# Side-chain swaps in a nanobody against a phage tail protein

The site on this phage tail protein poses a problem of mixed chemistry. Its strands present aromatic and proline rings alongside backbone groups available for hydrogen bonding, with acidic and basic side chains close by. A binder, here a nanobody, has to cover the nonpolar surface while accommodating charges of both signs.

Target sequence: MSFVLKSSSSSSYSWPVTIKTPDNGARKEETFDARFKRLPQSRINEIQVLVQKRVKAIQDGEEDTSGVTDQSIADEVLCGWDEVNDGEGEPVPFNAKTKKEILEIPMLASAIIEAYFDSLVETKKGN

Starting nanobody: DVQLQASGGGSVQAGGSLRLSCVASQNIADIKYSGWYRQVPGSQRERVALIHRERTIYAGSVEGRFTISRDNAKNSIYLQMNNLKPEDSAVYYCRAVYDDPYWGQGTQVTVSS

Predicted structure:
């Protein structure tokens, strides 16, 4: 193998993850910077299929046979973060324990997965 | 390899306005997202504004007073700061994320009471 374009300089990338929360009769967006792994295209395709199976099963009211959870997928793709603070306003360091703890927060794992797939879609914007 | 030049800082009285500019050395149409951060000595850098595609997000302390925008034709990212308060005094840094984050060198904002 003689071609190694991206592996030495960029094994991951930053992407914003946004969660919408209620705030005094309005919706408030909260955002942190996720660090996502650069996965091989074959693994990305597998994750997409598994997520589609989960969504389809839920929509049809059938058993989810995908073998994964939103937490397990988010755990695989997420390898860092910034702008994650605790209730006292102090930064939460990224490690195996804190990652598991935040993935227990309702809707957070699904927001991470949505942001991850959004990061893979290049949208051309008009200037 | 990506260079960001931040400018537009200065001294103003409380209630005043400033407009910060950040000019990128590469086409900002290729930026995934960008933002403005501020830092006072001895504190962590705080994000005050983020722009991603059509969405803008602000820190609660600046919401309604600050506006982030971009102008692809001028290859620039802006922060309009209105109703400035002494607690807004900081060095302001622009940030642009292509794959990895790149930072400007900062521009000082000083707000006198």
């Amino acid at each position: 193998m003689s071609f190694v374009l991206k592996s030495s300089s960029s094994s991951s990338y930053s992407w914003p993850v946004t969660i919408k929360t209620p705030d005094n009769g309005a919706r408030k967006e909260e955002t942190f910077d996720a660090r996502f792994k650069r996965l091989p295209q074959s693994r990305i395709n597998e994750i997409q299929v598994l997520v589609q199976k989960r969504v389809k099963a839920i929509q049809d009211g059938e058993e989810d046979t995908s073998g994964v959870t939103d937490q397990s997928i988010a755990d695989e793709v997420l390898c860092g973060w910034d702008e994650v603070n605790d209730g006292e306003g102090e930064p939460v360091p990224f490690n195996a324990k804190t990652k598991k703890e935040i993935l227990e927060i309702p809707m957070l794992a699904s927001a991470i997965i949505e942001a991850y797939f959004d990061s893979l879609v290049e949208t051309k914007k008009g200037n | 390899d990506v260079q960001l030049q931040a400018s537009g800082g200065g001294s103003v009285q409380a209630g005043g306005s400033l407009r910060l500019s950040c000019v990128a050395s590469q086409n900002i149409a290729d930026i995934k997202y960008s933002g403005w951060y501020r830092q006072v000595p001895g504190s962590q850098r705080e994000r005050v504004a983020l722009i991603h595609r059509e969405r803008t997000i602000y820190a609660g302390s600046v919401e309604g007073r600050f506006t982030i925008s971009r102008d692809n034709a001028k290859n620039s990212i802006y922060l309009q700061m209105n109703n400035l308060k002494p607690e807004d005094s900081a060095v302001y840094y622009c940030r642009a994320v292509y794959d990895d984050p790149y930072w400007g060198q900062g521009t000082q904002v000083t707000v006198s009471s």

All structures and effects described here come from computational prediction and may not reflect real binding. Numbering is sequential along each chain rather than by an antibody scheme, and residues are the binder's unless assigned to the target. Each design is built on and compared with the reference, the best design so far, which is initially the starting nanobody.

## 1. Lysine 32 to arginine

Lysine 32 to arginine can be called neutral for predicted binding. In CDR1, either side chain lies against the target's Trp15. Arginine also puts its positive charge near the target's Arg38, and framework Arg47 loses a hydrogen bond to the backbone of target Thr31. The longer side chain finds no new partner, and the swap is not kept.

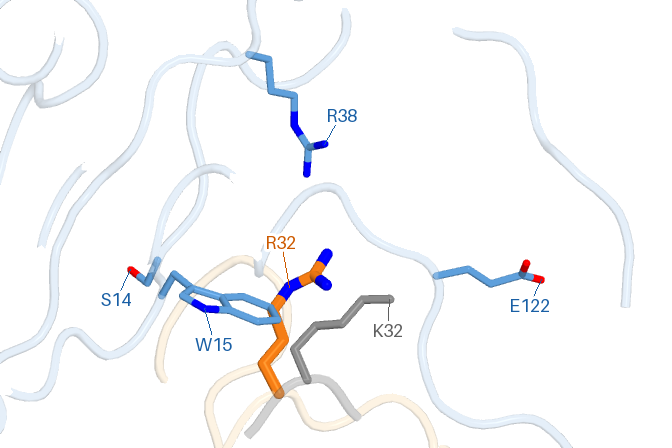
Lysine 32 to arginine near target Trp15 and Arg38, with the old side chain in gray, the new one in orange and target residues in blue. The close-ups each come from a single predicted structure, whose polar contacts are dashed; some don't hold up in repeat predictions, and the text doesn't count them.

## 2. Aspartate 99 to serine

If aspartate 99 to serine is engineered into the binder, the target is expected to find it a looser partner. In CDR3, Asp99 forms a salt bridge with target Arg38 and a backbone-to-backbone hydrogen bond with target Ser14. The variant cannot be placed reliably. Serine retains the backbone groups but has no charge, so the missing salt bridge is the likely cost. Asp99 stays.

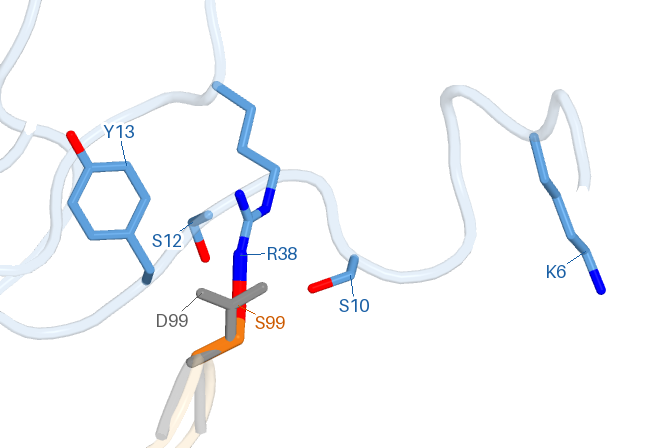
Aspartate 99 to serine, with target Ser12, Tyr13 and Arg38.

## 3. Lysine 32 to arginine and tyrosine 33 to tryptophan

With lysine 32 to arginine and tyrosine 33 to tryptophan, predicted affinity is diminished. In the reference, these CDR1 neighbors share the target's Trp15, and Tyr33 also covers target Ser14, Pro16 and Asp33. Enlarging both may be hard to accommodate in this setting, but the variant's position is too uncertain to show a cause. Neither swap is kept.

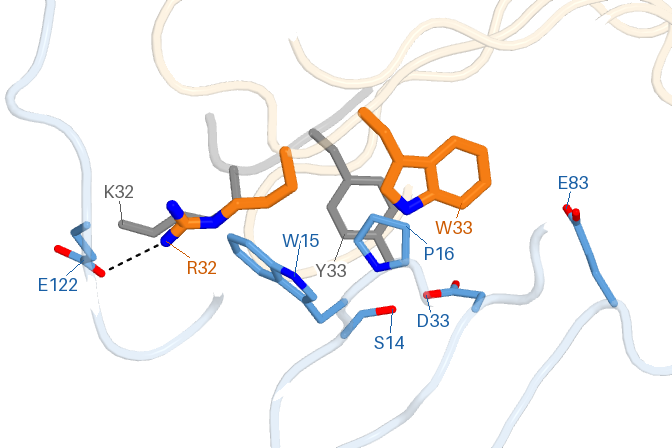
Lysine 32 to arginine and tyrosine 33 to tryptophan, with target Ser14, Trp15, Pro16 and Asp33.

## 4. Tyrosine 33 to isoleucine and arginine 95 to leucine

Swap tyrosine 33 to isoleucine and arginine 95 to leucine, and the result is a weaker binder in the prediction. No dependable binding arrangement emerges. Isoleucine lacks the flat ring that spans the target's Ser14 to Pro16, and leucine cannot replace the salt bridge from CDR3's Arg95 to target Asp33. Either loss could be responsible, and the reference stands.

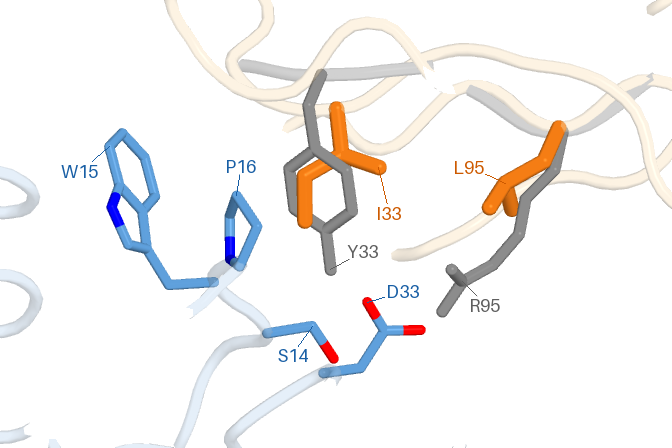
Tyrosine 33 to isoleucine and arginine 95 to leucine, laid onto the reference pose beside target Trp15, Pro16 and Asp33.

## 5. Valine 97 to threonine and aspartate 100 to tryptophan

The variant with valine 97 to threonine and aspartate 100 to tryptophan has a looser predicted grip. Both positions are in CDR3, where Val97 only grazes target Ser14 and Asp100 forms a salt bridge with target Arg35. Trading that carboxylate for a bulky, neutral ring is the more obvious suspect, though the swaps are not separated and the variant's placement is unresolved. Both are dropped.

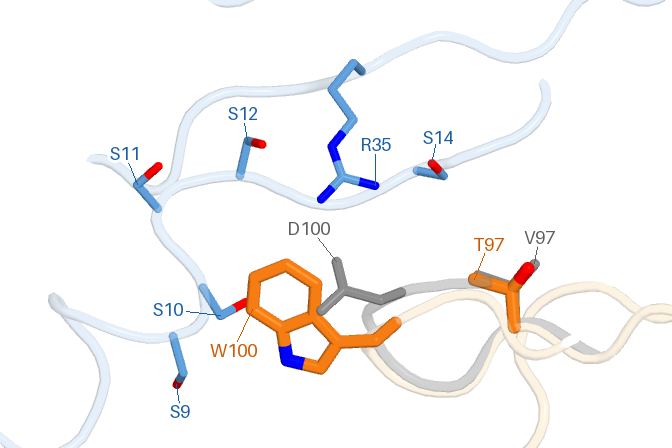
Valine 97 to threonine and aspartate 100 to tryptophan, laid onto the reference pose near target Ser14 and Arg35.

## 6. Arginine 95 to histidine

As for arginine 95 to histidine, the binder is computed to bind worse, and its orientation becomes uncertain. Histidine is shorter and mostly uncharged at neutral pH, so it probably cannot sustain the salt bridge with target Asp33. This lone swap suggests that the position needs reach and charge as well as polarity. Arg95 stays.

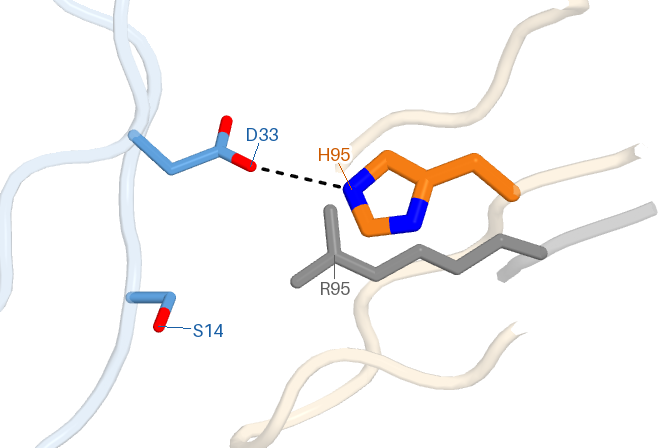
Arginine 95 to histidine, with target Ser14 and Asp33.

## 7. Arginine 55 to glutamine and isoleucine 57 to leucine

Arginine 55 to glutamine with isoleucine 57 to leucine counts as a loss for predicted binding. Both CDR2 residues only brush the target's Thr18 and Glu29, with Ile57 also near its Thr31, yet the variant finds no reliable position. Such light contacts do not explain the result, although Arg55 may offer some attraction to target Glu29. The reference is unchanged.

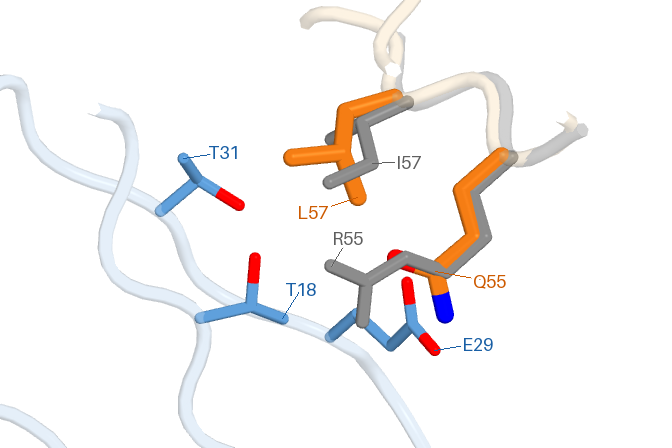
Arginine 55 to glutamine and isoleucine 57 to leucine, laid onto the reference pose near target Thr18, Glu29 and Thr31.

## 8. Tyrosine 33 to tryptophan and valine 97 to threonine

If tyrosine 33 to tryptophan and valine 97 to threonine are introduced together, the target is expected to find a tighter partner. Trp33 rests on target Pro16 and Asp33, without tyrosine's contacts to target Ser14 and Trp15. Thr97, like valine, only skims target Ser14. Elsewhere, Arg95 gains a salt bridge to target Glu83, which may contribute to the improvement.

Each swap has already appeared in an unfavorable pairing, so context matters and neither earns the credit alone. This design becomes the reference.

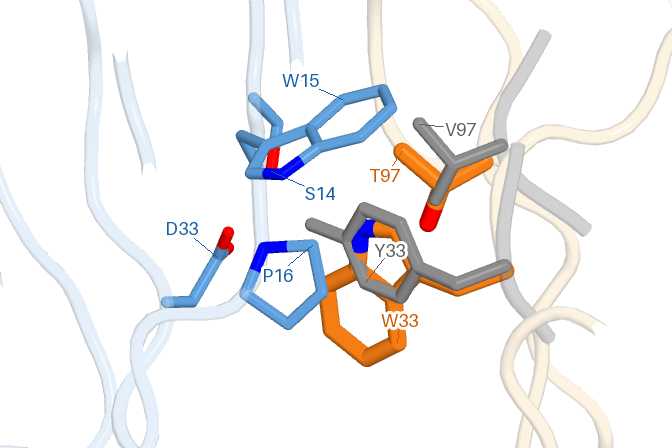
Tyrosine 33 to tryptophan and valine 97 to threonine, with target Ser14, Trp15, Pro16 and Asp33.

## 9. Histidine 52 to valine

With histidine 52 to valine, predicted affinity improves. Both side chains sit in CDR2 against the target's Trp15 and Pro16, nonpolar rings that suit a compact hydrocarbon. Trp33 now also contacts target Ser14 and Trp15 and donates a hydrogen bond to the backbone of that serine, suggesting that valine lets it settle more fully. The gain comes even though framework Tyr37 and Arg47 lose their interactions with target Glu83. Val52 is carried forward.

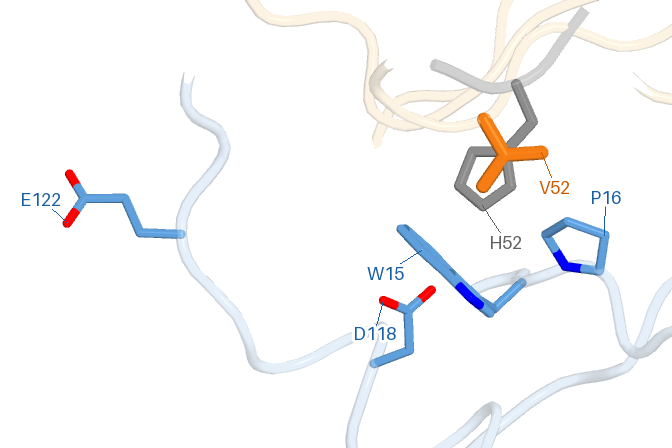
Histidine 52 to valine, with target Trp15 and Pro16.

## 10. Lysine 32 to arginine

Swap lysine 32 to arginine in the current reference, and the prediction is a stronger binder. Arg32 keeps the contact with target Trp15 and adds a hydrogen bond to the backbone of target Ser119, in a helix. Tyr37 also returns to lie against target Glu83.

The same swap is neutral in design 1 and part of a loss in design 3. With Trp33, Val52 and Thr97 all present, the guanidinium group appears able to reach a useful acceptor. Arg32 joins the reference.

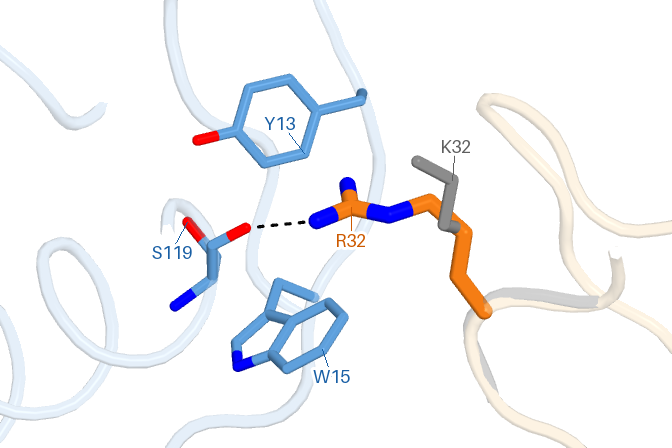
Lysine 32 to arginine, with target Tyr13, Trp15 and Ser119.

## 11. Isoleucine 57 to threonine and aspartate 99 to lysine

The variant with isoleucine 57 to threonine and aspartate 99 to lysine has a far looser predicted grip. It cannot be positioned with confidence. Ile57 has only glancing contact with target Thr18 and Thr31, whereas Asp99 lies against target Tyr13 and pairs with target Arg38. Lysine would turn that attraction into repulsion, a reading consistent with design 2, though Thr57 may contribute. Both swaps are discarded.

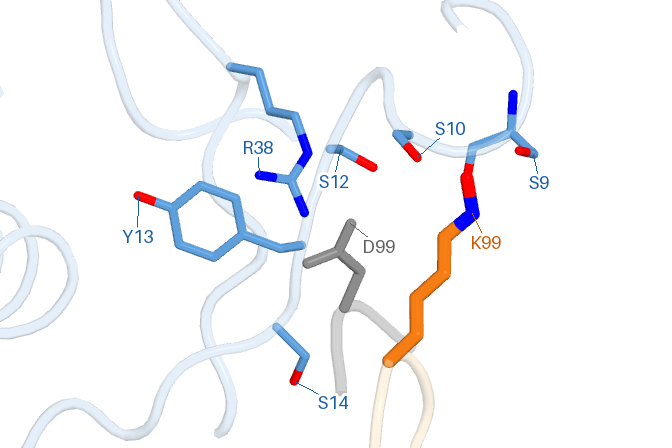
Aspartate 99 to lysine, with target Tyr13, Ser14 and Arg38.

## 12. Isoleucine 57 to threonine and threonine 97 to arginine

As for isoleucine 57 to threonine with threonine 97 to arginine, the binder is expected to bind far worse. No trustworthy arrangement is found, and the faint original contacts offer little explanation. A long cation beside target Ser14 could crowd the strand or repel target Arg35. However, Thr57 is shared with design 11 and could be harmful in both. The reference stands.

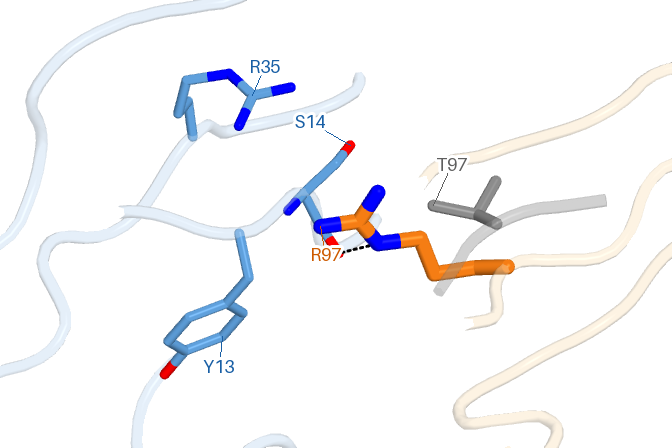
Threonine 97 to arginine, with target Tyr13, Ser14 and Arg35.

## 13. Aspartate 30 to histidine and tyrosine 98 to leucine

Aspartate 30 to histidine with tyrosine 98 to leucine counts as a gain for predicted binding. Position 30, in CDR1, has no persistent target contact before or after, and position 98, in CDR3, stays at the fringe of target Ser14. Arg95 even loses a hydrogen bond to that serine. The contacts do not account for the gain, which might reflect loop shape or overall charge. Both swaps are carried forward.

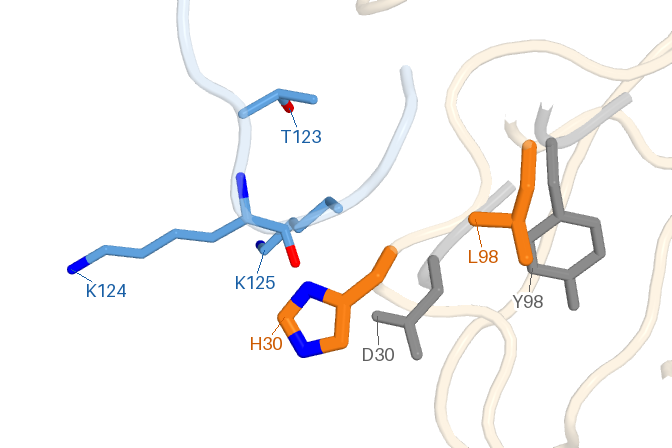
Aspartate 30 to histidine and tyrosine 98 to leucine, with target Thr123, Lys124 and Lys125.

## 14. Arginine 53 to leucine and aspartate 100 to glutamate

If arginine 53 to leucine and aspartate 100 to glutamate are introduced, the target is expected to find a much looser partner. Arg53, in CDR2, lies against target Trp15 and Val121, hydrogen-bonds to the backbone of target Asp118 and Val121, and forms a salt bridge with that aspartate. Leucine offers only nonpolar contact with target Trp15 and Pro16. Glu100 keeps its charge but loses the salt bridge to target Arg35.

The binder also shifts, breaking the backbone bonds from Arg32 to target Ser119 and from Trp33 to target Ser14. New contacts, including a salt bridge from Arg32 to target Glu122, apparently fail to compensate. Neither swap is kept.

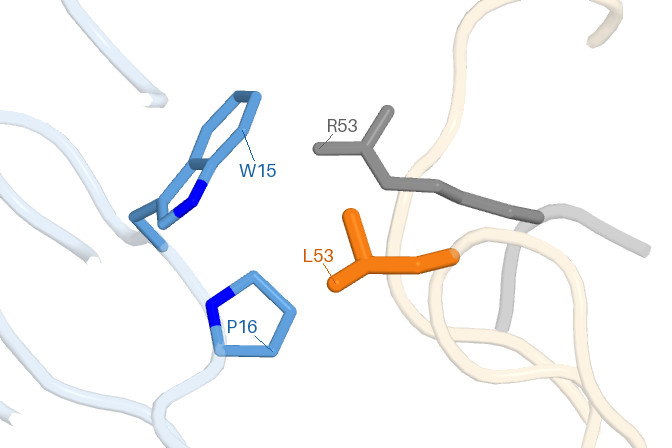
Arginine 53 to leucine beside target Trp15 and Pro16, with the old binder laid onto the new pose.

## 15. Arginine 95 to glutamate

With arginine 95 to glutamate, predicted affinity falls sharply. In the reference, Arg95 bridges the target's Asp33 and Glu83. Glutamate would place a negative charge between these acids, which plausibly explains why no convincing complex results. Like the leucine and histidine designs, this points to a need for a long cation, and Arg95 stays.

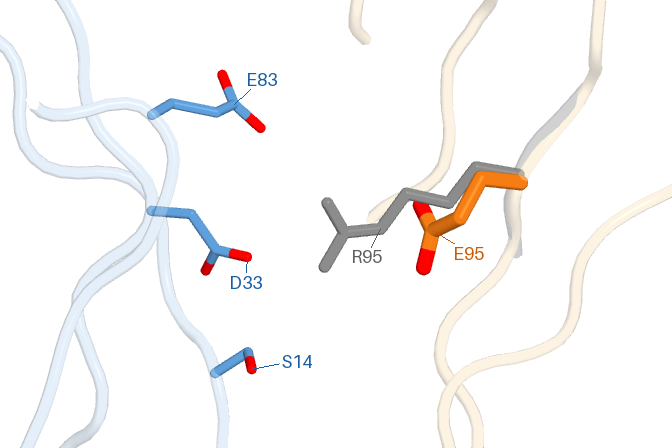
Arginine 95 to glutamate, laid onto the reference pose near target Asp33 and Glu83.

## 16. Arginine 32 to glutamine

Swap arginine 32 to glutamine, and the prediction is a weaker binder. Glutamine still touches target Trp15 but, like lysine, makes no hydrogen bond to the backbone of target Ser119, perhaps for lack of reach. Tyr37 and Arg95 also lose their polar links to target Glu83. Framework residues find other partners, Tyr37 with target Asp33, Gln44 with target Asn85 and Arg45 with target Glu83, but seemingly recover too little. Arg32 is retained.

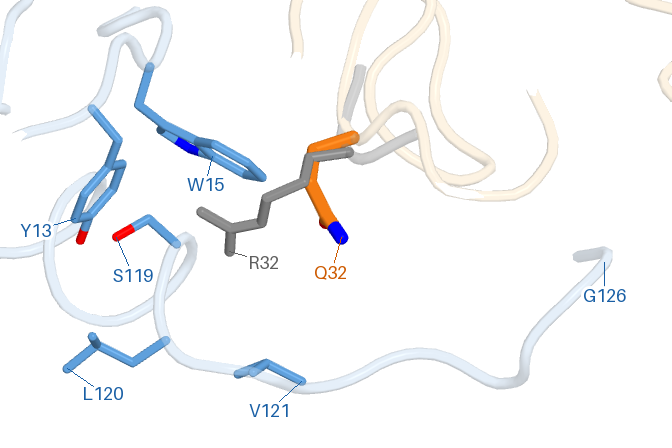
Arginine 32 to glutamine, with target Trp15 and Ser119.

## 17. Isoleucine 28 to valine and aspartate 100 to lysine

The variant with isoleucine 28 to valine and aspartate 100 to lysine has a much looser predicted grip. Its placement is unreliable. Ile28, in CDR1, has no lasting target contact, so the likelier cause is lysine facing the like-charged target Arg35 in place of a salt bridge. An indirect effect of Val28 cannot be excluded, and both swaps are dropped.

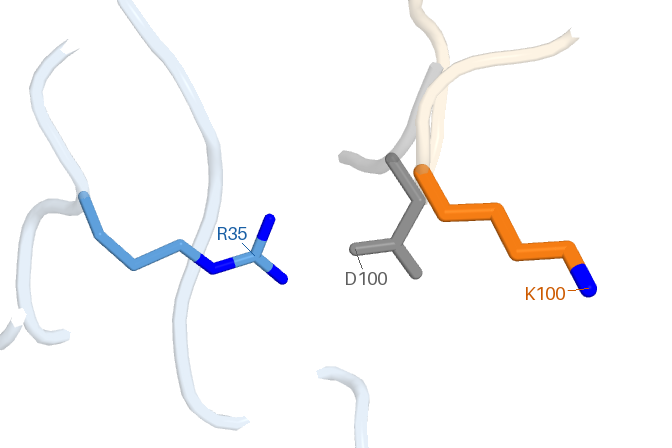
Aspartate 100 to lysine, laid onto the reference pose beside target Arg35.

## The final design and what the target favors

Design 13 is the best overall, with a confidently modelled interface and far better predicted binding than the starting nanobody. It carries His30, Arg32, Trp33, Val52, Thr97 and Leu98.

Final sequence: DVQLQASGGGSVQAGGSLRLSCVASQNIAHIRWSGWYRQVPGSQRERVALIVRERTIYAGSVEGRFTISRDNAKNSIYLQMNNLKPEDSAVYYCRATLDDPYWGQGTQVTVSS

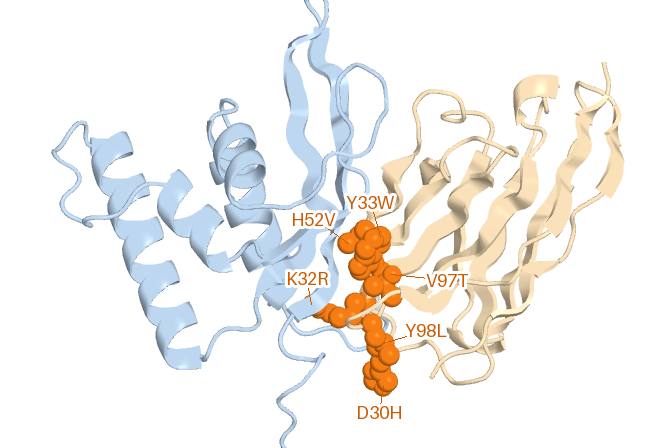
The whole final complex, with the target in pale blue, the binder in pale orange and side chains that differ from the start as orange spheres.

The predictions favor covering the target's Trp15 and Pro16 with a large aromatic at position 33 and a compact nonpolar residue at 52. In that setting they favor arginine at 32, which, alongside Arg53, ties this patch to the backbone around the target's Asp118 to Val121. Framework Tyr37, Gln44 and Arg47 extend the interface, though none is varied here.

Around this core, the predictions favor matched charges: Arg53 for target Asp118, Arg95 for target Asp33 and Glu83, Asp99 for target Arg38, and Asp100 for target Arg35. They argue against removing or reversing these charges, with the clearest evidence at 95 and 99, where swaps are made alone. Even glutamate at 100 is part of an unfavorable design. Lightly contacting positions also call for caution, since every design that alters Ile57 or puts arginine at 97 fares worse, although always with a second swap present.